# Designing a minibinder against YdeE

The target was YdeE, a putative transcriptional regulator from Thermoactinomycetaceae.

Target sequence: MEPKVTNKEEILVVGIATTTNNEKELSNTGEISKLWSRFYTEEIFHVIINQAAPTEVLGVYTQYTTGASGDYLMLIGQQVSNTNQTDDKLVQIKIPASKYLVFTSKQGPVAQVVPETWNMIWQWFEEHDSKRAFTGDFELYDERGKNPEQAIVDIYISIK

Starting minibinder: MTRRERRRRRRREFMRRIRRKVREVRREAEPYRGSDDPKAILILWALFGAVAGFAAAFANMMQ

Folding the sequences together gives this model.
Amino acid sequence: MEPKVTNKEEILVVGIATTTNNEKELSNTGEISKLWSRFYTEEIFHVIINQAAPTEVLGVYTQYTTGASGDYLMLIGQQVSNTNQTDDKLVQIKIPASKYLVFTSKQGPVAQVVPETWNMIWQWFEEHDSKRAFTGDFELYDERGKNPEQAIVDIYISIK
Amino acid sequence: MTRRERRRRRRREFMRRIRRKVREVRREAEPYRGSDDPKAILILWALFGAVAGFAAAFANMMQ
């Protein structure tokens, strides 16, 4: 797989978030899965206002404390034109302007193709000299992912 | 064993755990598959997103 290279301006994102780390996520106390379940069962996409792309969902990994080995913020949300909100359970973040490698999944069930794409990303960085920036990484669930059984998902990895 | 070899072994273990979780979630998802009912689609996203989140956390650990 050969990822695309792109530059993106700052992205304002609003959603629900948790701080976690990989040790916690590998245990039975993982938070990311619960956050995804909350997003859909509480229909957070109906709570967010000022959406710049109302049909797109972002799964964001940012605010890394010590790269991949420390705490980081996981947020599930949507890009907004401004961060004004009416519900205090929502969290606002800014993903800094950055260069990205963009990895596109195969088409299929999200539960299958997204993990497979992350596995390919790990392998790619083991085989190439690119360096992660850790400014913010995200999964983009756009129109190609409306059907969770037949979705294509892009994963953006910030690089230096 | 080198650091690279340890990471590859952990990645294989992760993929085995992911495949097991996917099978479990697919079984739970079966009543809702193929439906165009908006509620069924949200339930599928809740179930499938839970697996995707688990995979992403593992990926961040391996970097």

All structures and binding effects described here are computed predictions, and however plausible, none was measured.

## The end of the second helix and the connecting loop

The first candidate, A59L, was predicted to boost binding. Near the end of the binder's second helix, Ala59 had rested against the target's Trp118 and Trp122, with a backbone hydrogen bond to the latter. Leucine gave up Trp122 but kept Trp118 and reached Pro115. Its longer, nonpolar side chain probably covered these rings better, though contacts elsewhere shifted too. This became the baseline.

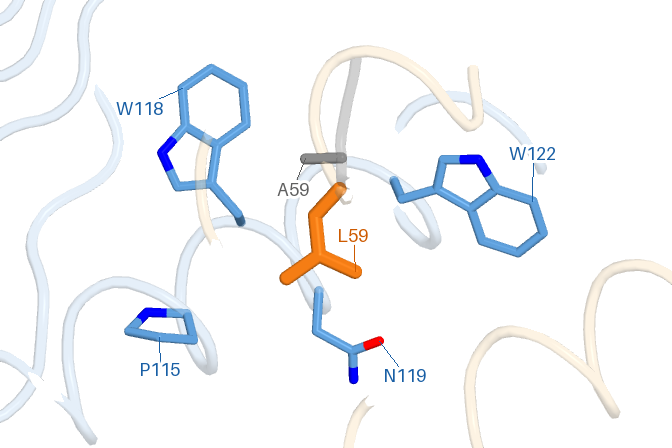
The A59L change beside target Pro115, Trp118, Asn119 and Trp122, with the old side chain in gray, the new one in orange and target residues in blue. Here and below, any dashes link polar atoms that lie close in one sampled model; the text counts only contacts that most of the models share.

R33A was also expected to help. Arg33, in the loop between the binder's helices, had formed a salt bridge with target Glu149, which alanine only grazed. Meanwhile, the binder's Gly34 gained a backbone hydrogen bond to that glutamate, and its Leu44 settled against it. An exposed salt bridge can be worth little, and removing the arginine may have let its neighbors fit better. The change was kept.

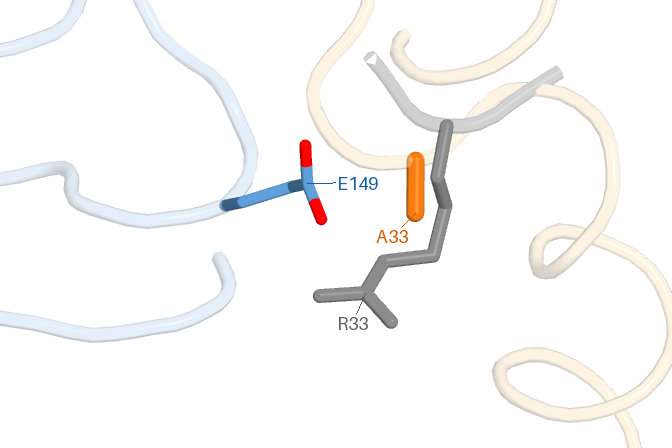
The R33A change next to target Glu149.

## Along the second helix

For A50T, the predicted effect was negative. The binder's Ala50 had sat against target Ser33. Threonine kept that contact, added a backbone hydrogen bond to it and reached Ser37, so the contacts alone did not explain the result. Threonine branches close to the backbone, which helices tend to dislike, and it may have been awkward here.

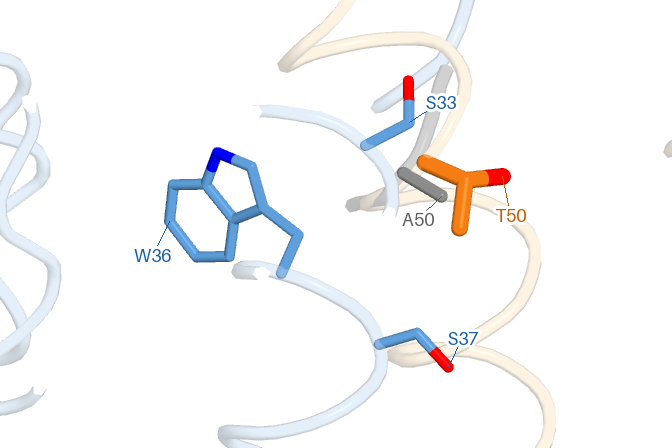
The A50T change with target Ser33, Trp36 and Ser37.

F48L ranked lower than the baseline. The binder's Phe48 had lain across the target's Ala111, Pro148 and Glu149. Leucine picked up Val110 but let go of Glu149, and the hydrogen bond from binder Gly34 to that residue disappeared as well. A broad, flat ring seemed to span this patch better.

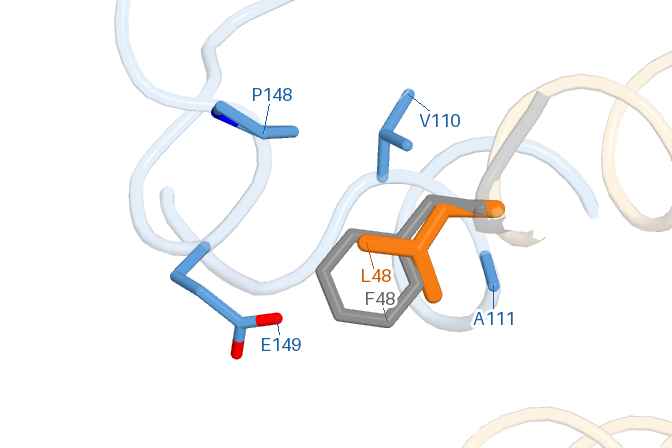
The F48L change among target Val110, Ala111, Pro148 and Glu149.

A57F was predicted to diminish binding. Ala57 of the binder had touched the target's Ile32, whereas phenylalanine lay against the target's Leu26 instead. The ring may have been too large for the space alanine occupied, so that it merely traded one nonpolar partner for another.

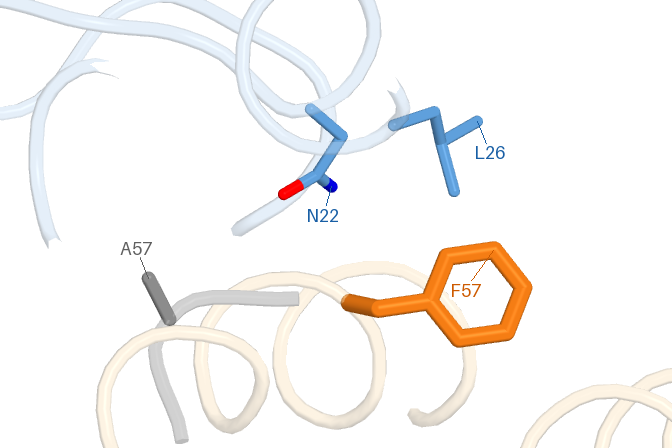
The A57F change near target Asn22 and Leu26, with the old binder laid onto the new pose.

W45I was predicted to be very harmful. The binder's Trp45 had nestled among target Tyr40, Val110, Tyr141, Gly145, Lys146 and Pro148. With isoleucine, the binder could no longer be placed on the target with confidence. The large indole ring probably served as an anchor, filling a space that a short, branched side chain could not.

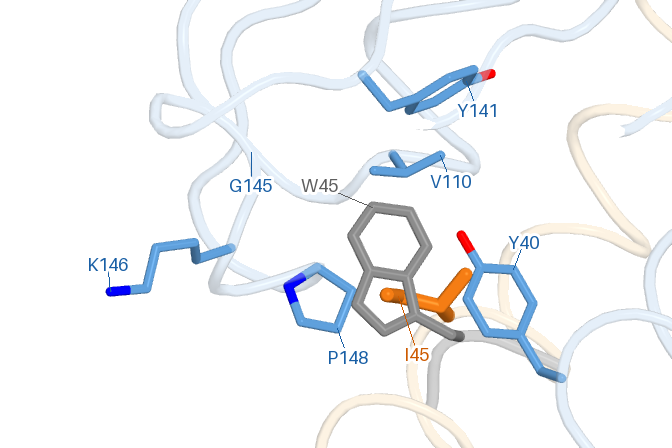
The W45I variant laid onto the earlier design's pose, with target Tyr40, Val110, Tyr141, Gly145, Lys146 and Pro148.

Next door, A46V ranked far lower. Both alanine and valine made only glancing contact with the target's Ser37, Tyr40 and Thr41, and the small shifts elsewhere offered no clear explanation. Valine's weaker preference for helices may have mattered so close to the binder's Trp45.

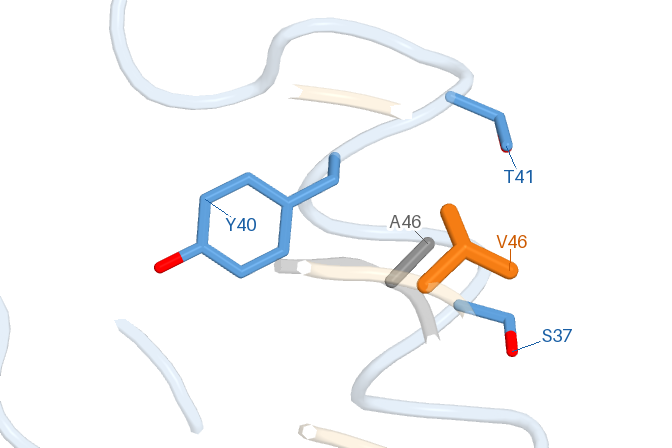
The A46V change facing target Ser37, Tyr40 and Thr41.

A50I was expected to hurt badly. Where the binder's alanine had fitted against target Ser33, isoleucine left no reliable model of the complex. Like threonine, it branches next to the backbone, but it is bulkier. The two results suggested a tight spot that grew less forgiving as the side chain grew.

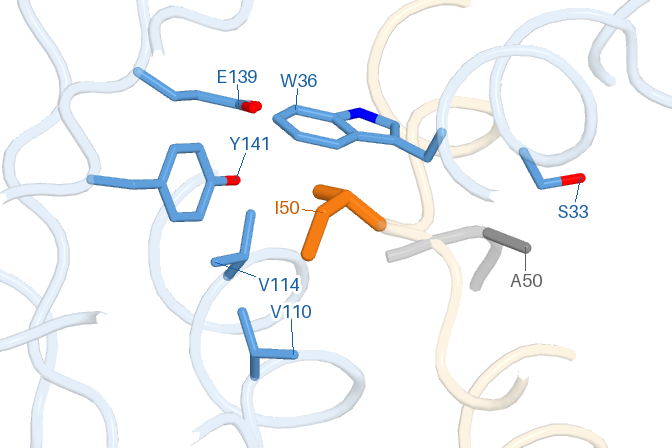
The A50I change with target Ser33, Trp36, Val110, Val114, Glu139 and Tyr141.

The predicted effect of A57D was strongly negative. The binder's small methyl group beside target Ile32 became a carboxylate, and the binding mode became uncertain. Burying a charge near a nonpolar residue is costly, and with phenylalanine also disfavored, the site appeared to want something both small and uncharged. The baseline remained A59L+R33A.

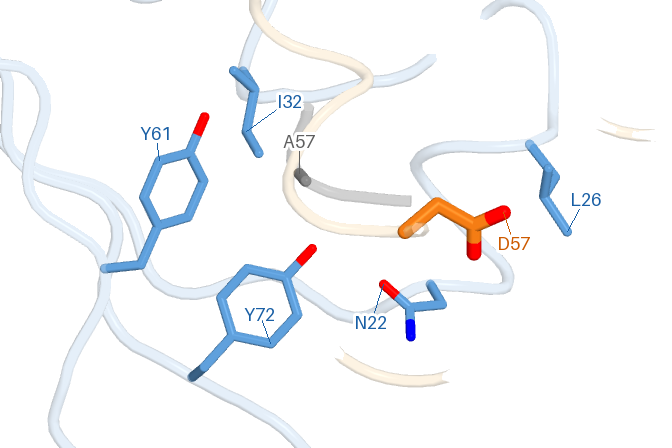
The A57D change among target Asn22, Leu26, Ile32, Tyr61 and Tyr72.

## The middle of the second helix and its neighbors

F54P was predicted to boost binding greatly. For all its size, the binder's Phe54 had only skimmed target Glu25 and Ile32. Proline sat snugly against the target's Ile32 and Ser33, while binder Ala57 eased away from Ile32. Farther off, the binder's Arg7 and Arg8 came to rest on target Trp122, and its Arg26 on target Pro109.

Proline usually disrupts a helix because its backbone nitrogen cannot donate a hydrogen bond. Here its compact ring, perhaps with a slight bend in the helix, may have seated the whole binder better. F54P joined the baseline.

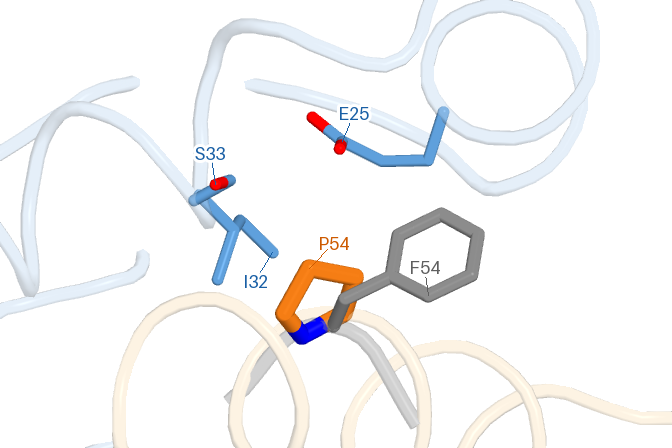
The F54P change beside target Glu25, Ile32 and Ser33.

G49L ranked higher as well. With no side chain, the binder's Gly49 had hardly reached target Trp36. Leucine met Trp36, Tyr40, Val110 and Tyr141, although binder Val51 lost touch with target Ala111. The leucine most likely filled a vacant, largely aromatic pocket that shared walls with the site holding binder Trp45, and it also suits a helix better than glycine does. It was carried forward.

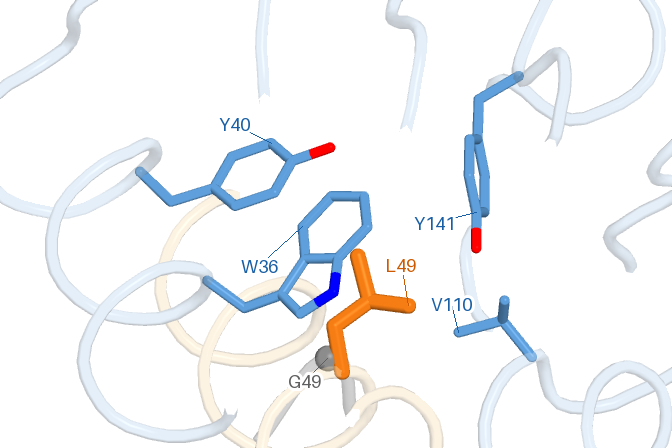
The G49L change among target Trp36, Tyr40, Val110 and Tyr141.

F58S was predicted to be harmless, with no real gain. The binder's Phe58 had leaned on target Leu26 and made a backbone hydrogen bond to Asn22. Serine only brushed those residues and Glu25. However, binder Phe14 moved against target Leu26, which may have made up for the missing ring. The baseline kept its phenylalanine.

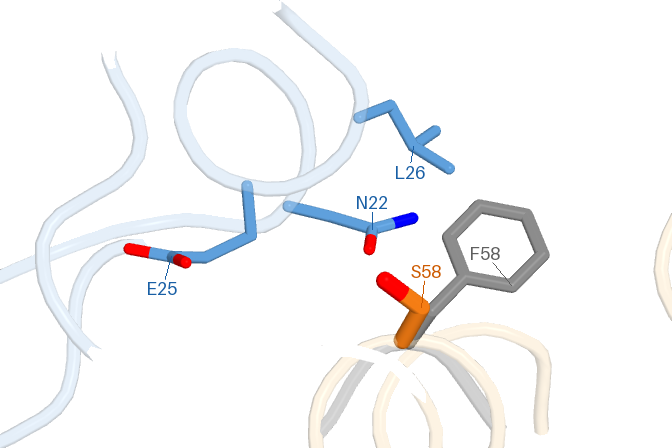
The F58S change near target Asn22, Glu25 and Leu26.

A52L was predicted to diminish binding sharply. Binder Ala52 had tucked against the target's Ala111, Val114 and Pro115. Leucine lost Val114, and the binder shifted on the target: its Arg7 and Arg8 no longer lay on Trp122, and its Pro54 left target Ser33. Alanine apparently already filled this space, so the extra bulk acted as a wedge.

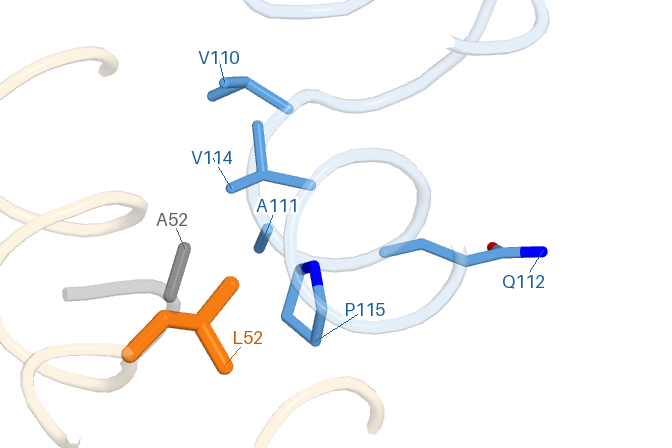
The A52L change with target Val110, Ala111, Gln112, Val114 and Pro115.

## The first helix and the flanks of the interface

M15I was expected to hurt. In the binder's first helix, Met15 had lain against target Asn119. Isoleucine did too, but binder Arg7 lost its contact with target Trp122. The local contacts said little, though a long, flexible methionine may follow this surface more easily than a stiff, branched side chain.

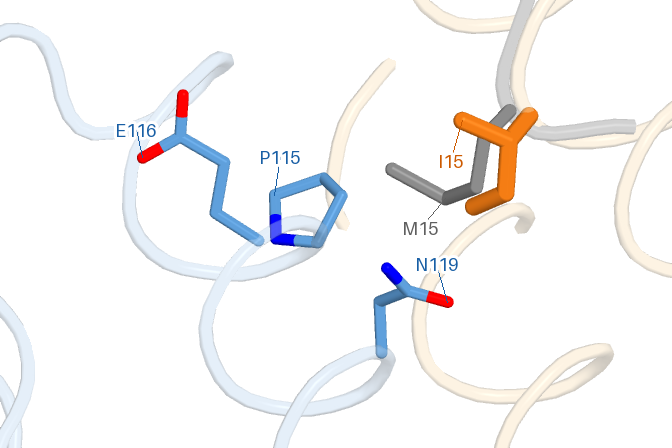
The M15I change beside target Pro115, Glu116 and Asn119.

F48L, tried again on the baseline that now included Pro54 and Leu49, again ranked lower. Leucine retained phenylalanine's contacts with target Val110, Ala111 and Pro148 but missed Glu149, and binder Gly34 once more lost its hydrogen bond there. A new salt bridge from binder Arg26 to Glu149 was evidently not enough. The same pattern in both backgrounds strengthened the case for the aromatic ring.

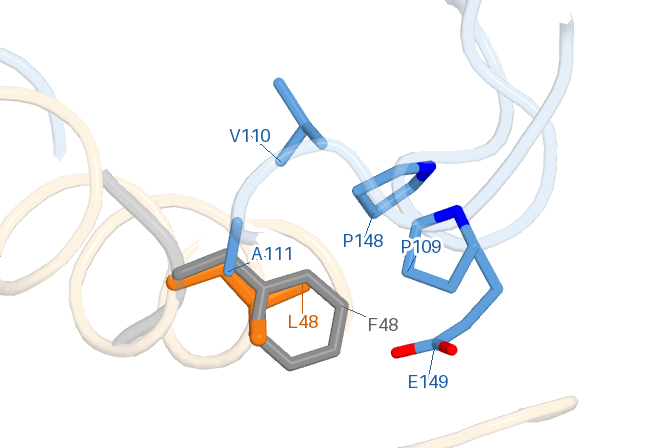
The F48L change with target Pro109, Val110, Ala111, Pro148 and Glu149.

L44Y was predicted to be strongly harmful. Early in the binder's second helix, Leu44 had rested on target Pro148 and Glu149. Tyrosine kept both and added a hydrogen bond to Glu149. Yet binder Gly34 lost its own bond to that glutamate, binder Trp45 lost target Tyr141, and binder Ala52 lost target Val114. The new hydrogen bond seemed to come at the expense of more valuable packing.

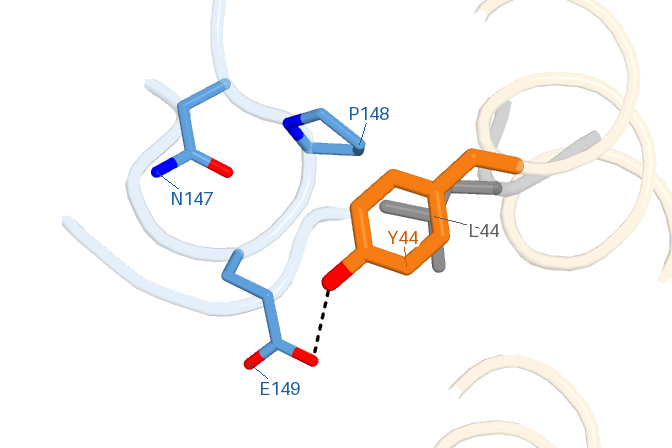
The L44Y change next to target Asn147, Pro148 and Glu149.

M15A ranked far lower. Unlike the binder's methionine, which reached target Asn119, alanine made no lasting contact with the target. Isoleucine had kept that contact and cost less, which suggested that reach mattered at this position.

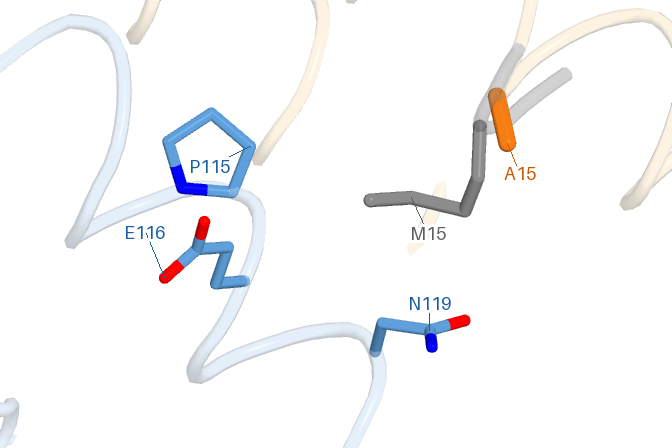
The M15A change near target Pro115, Glu116 and Asn119.

For A57P, the predicted effect was large and negative. In this baseline, binder Ala57 lay only loosely near target Asn22, Ile32, Tyr61 and Tyr72. Proline pressed against Ile32 and Tyr61, but binder Phe58 lost its backbone hydrogen bond to target Asn22, and binder Leu59 slipped off target Pro115. Another proline so near binder Pro54 probably distorted the helix, so being small and uncharged was not sufficient here.

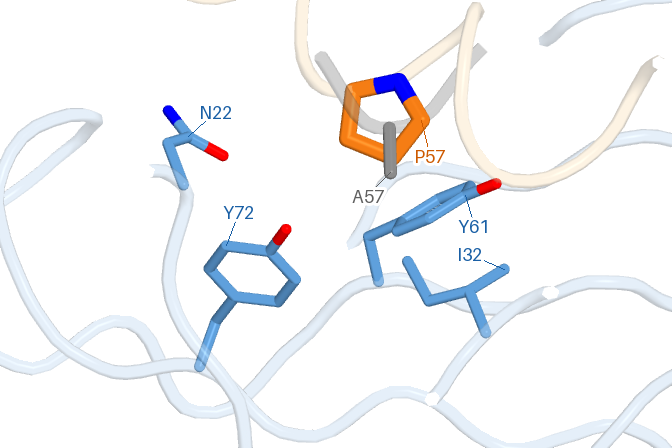
The A57P change among target Asn22, Ile32, Tyr61 and Tyr72.

## The complete interface

The best design combined A59L+R33A+F54P+G49L. It ranked far higher than the starting minibinder, and its interface was modelled with confidence.

Final minibinder: MTRRERRRRRRREFMRRIRRKVREVRREAEPYAGSDDPKAILILWALFLAVAGPAAAFLNMMQ

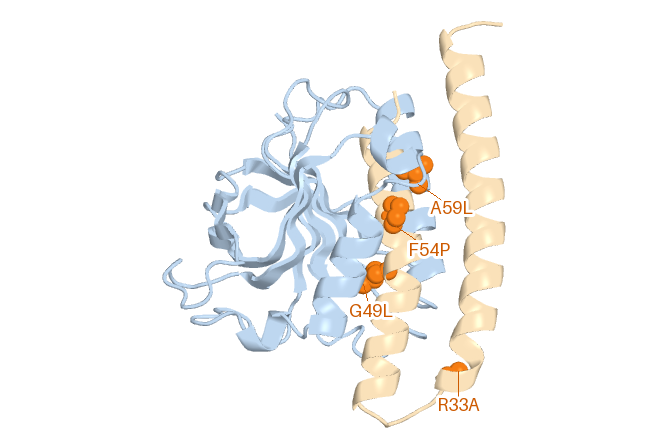
The whole final complex, with the target in pale blue, the binder in pale orange and the side chains that differ from the start as orange spheres.

## What YdeE wants from a binder

The predictions favored a second helix with large nonpolar side chains in a few specific places. Binder Trp45 and Leu49 shared the region around target Tyr40, Val110 and Tyr141. An aromatic ring at binder position 48 covered target Pro148 and Glu149, with Leu44 alongside, and leucine at position 59 suited target Pro115 and Trp118. The ring of binder Phe58, by contrast, appeared dispensable.

Between those anchors, the predictions favored compact residues: alanine at binder positions 46, 50, 52 and 57, and proline at 54, against target Ile32 and Ser33. In the loop, alanine at binder position 33 was preferred to arginine, with Gly34 hydrogen-bonded to target Glu149. On the first helix, methionine was the favored residue at position 15, reaching target Asn119. The binder's Arg7 and Arg8 lay on target Trp122 and paired with Glu126, although neither was tested directly.

The predictions argued against shrinking binder positions 15, 45 or 48, putting tyrosine at 44, adding bulk or branching at the alanines of the second helix, and placing aspartate or proline at 57. They favored filling empty nonpolar space while leaving snug sites alone, and an extra hydrogen bond was no assurance of a better design.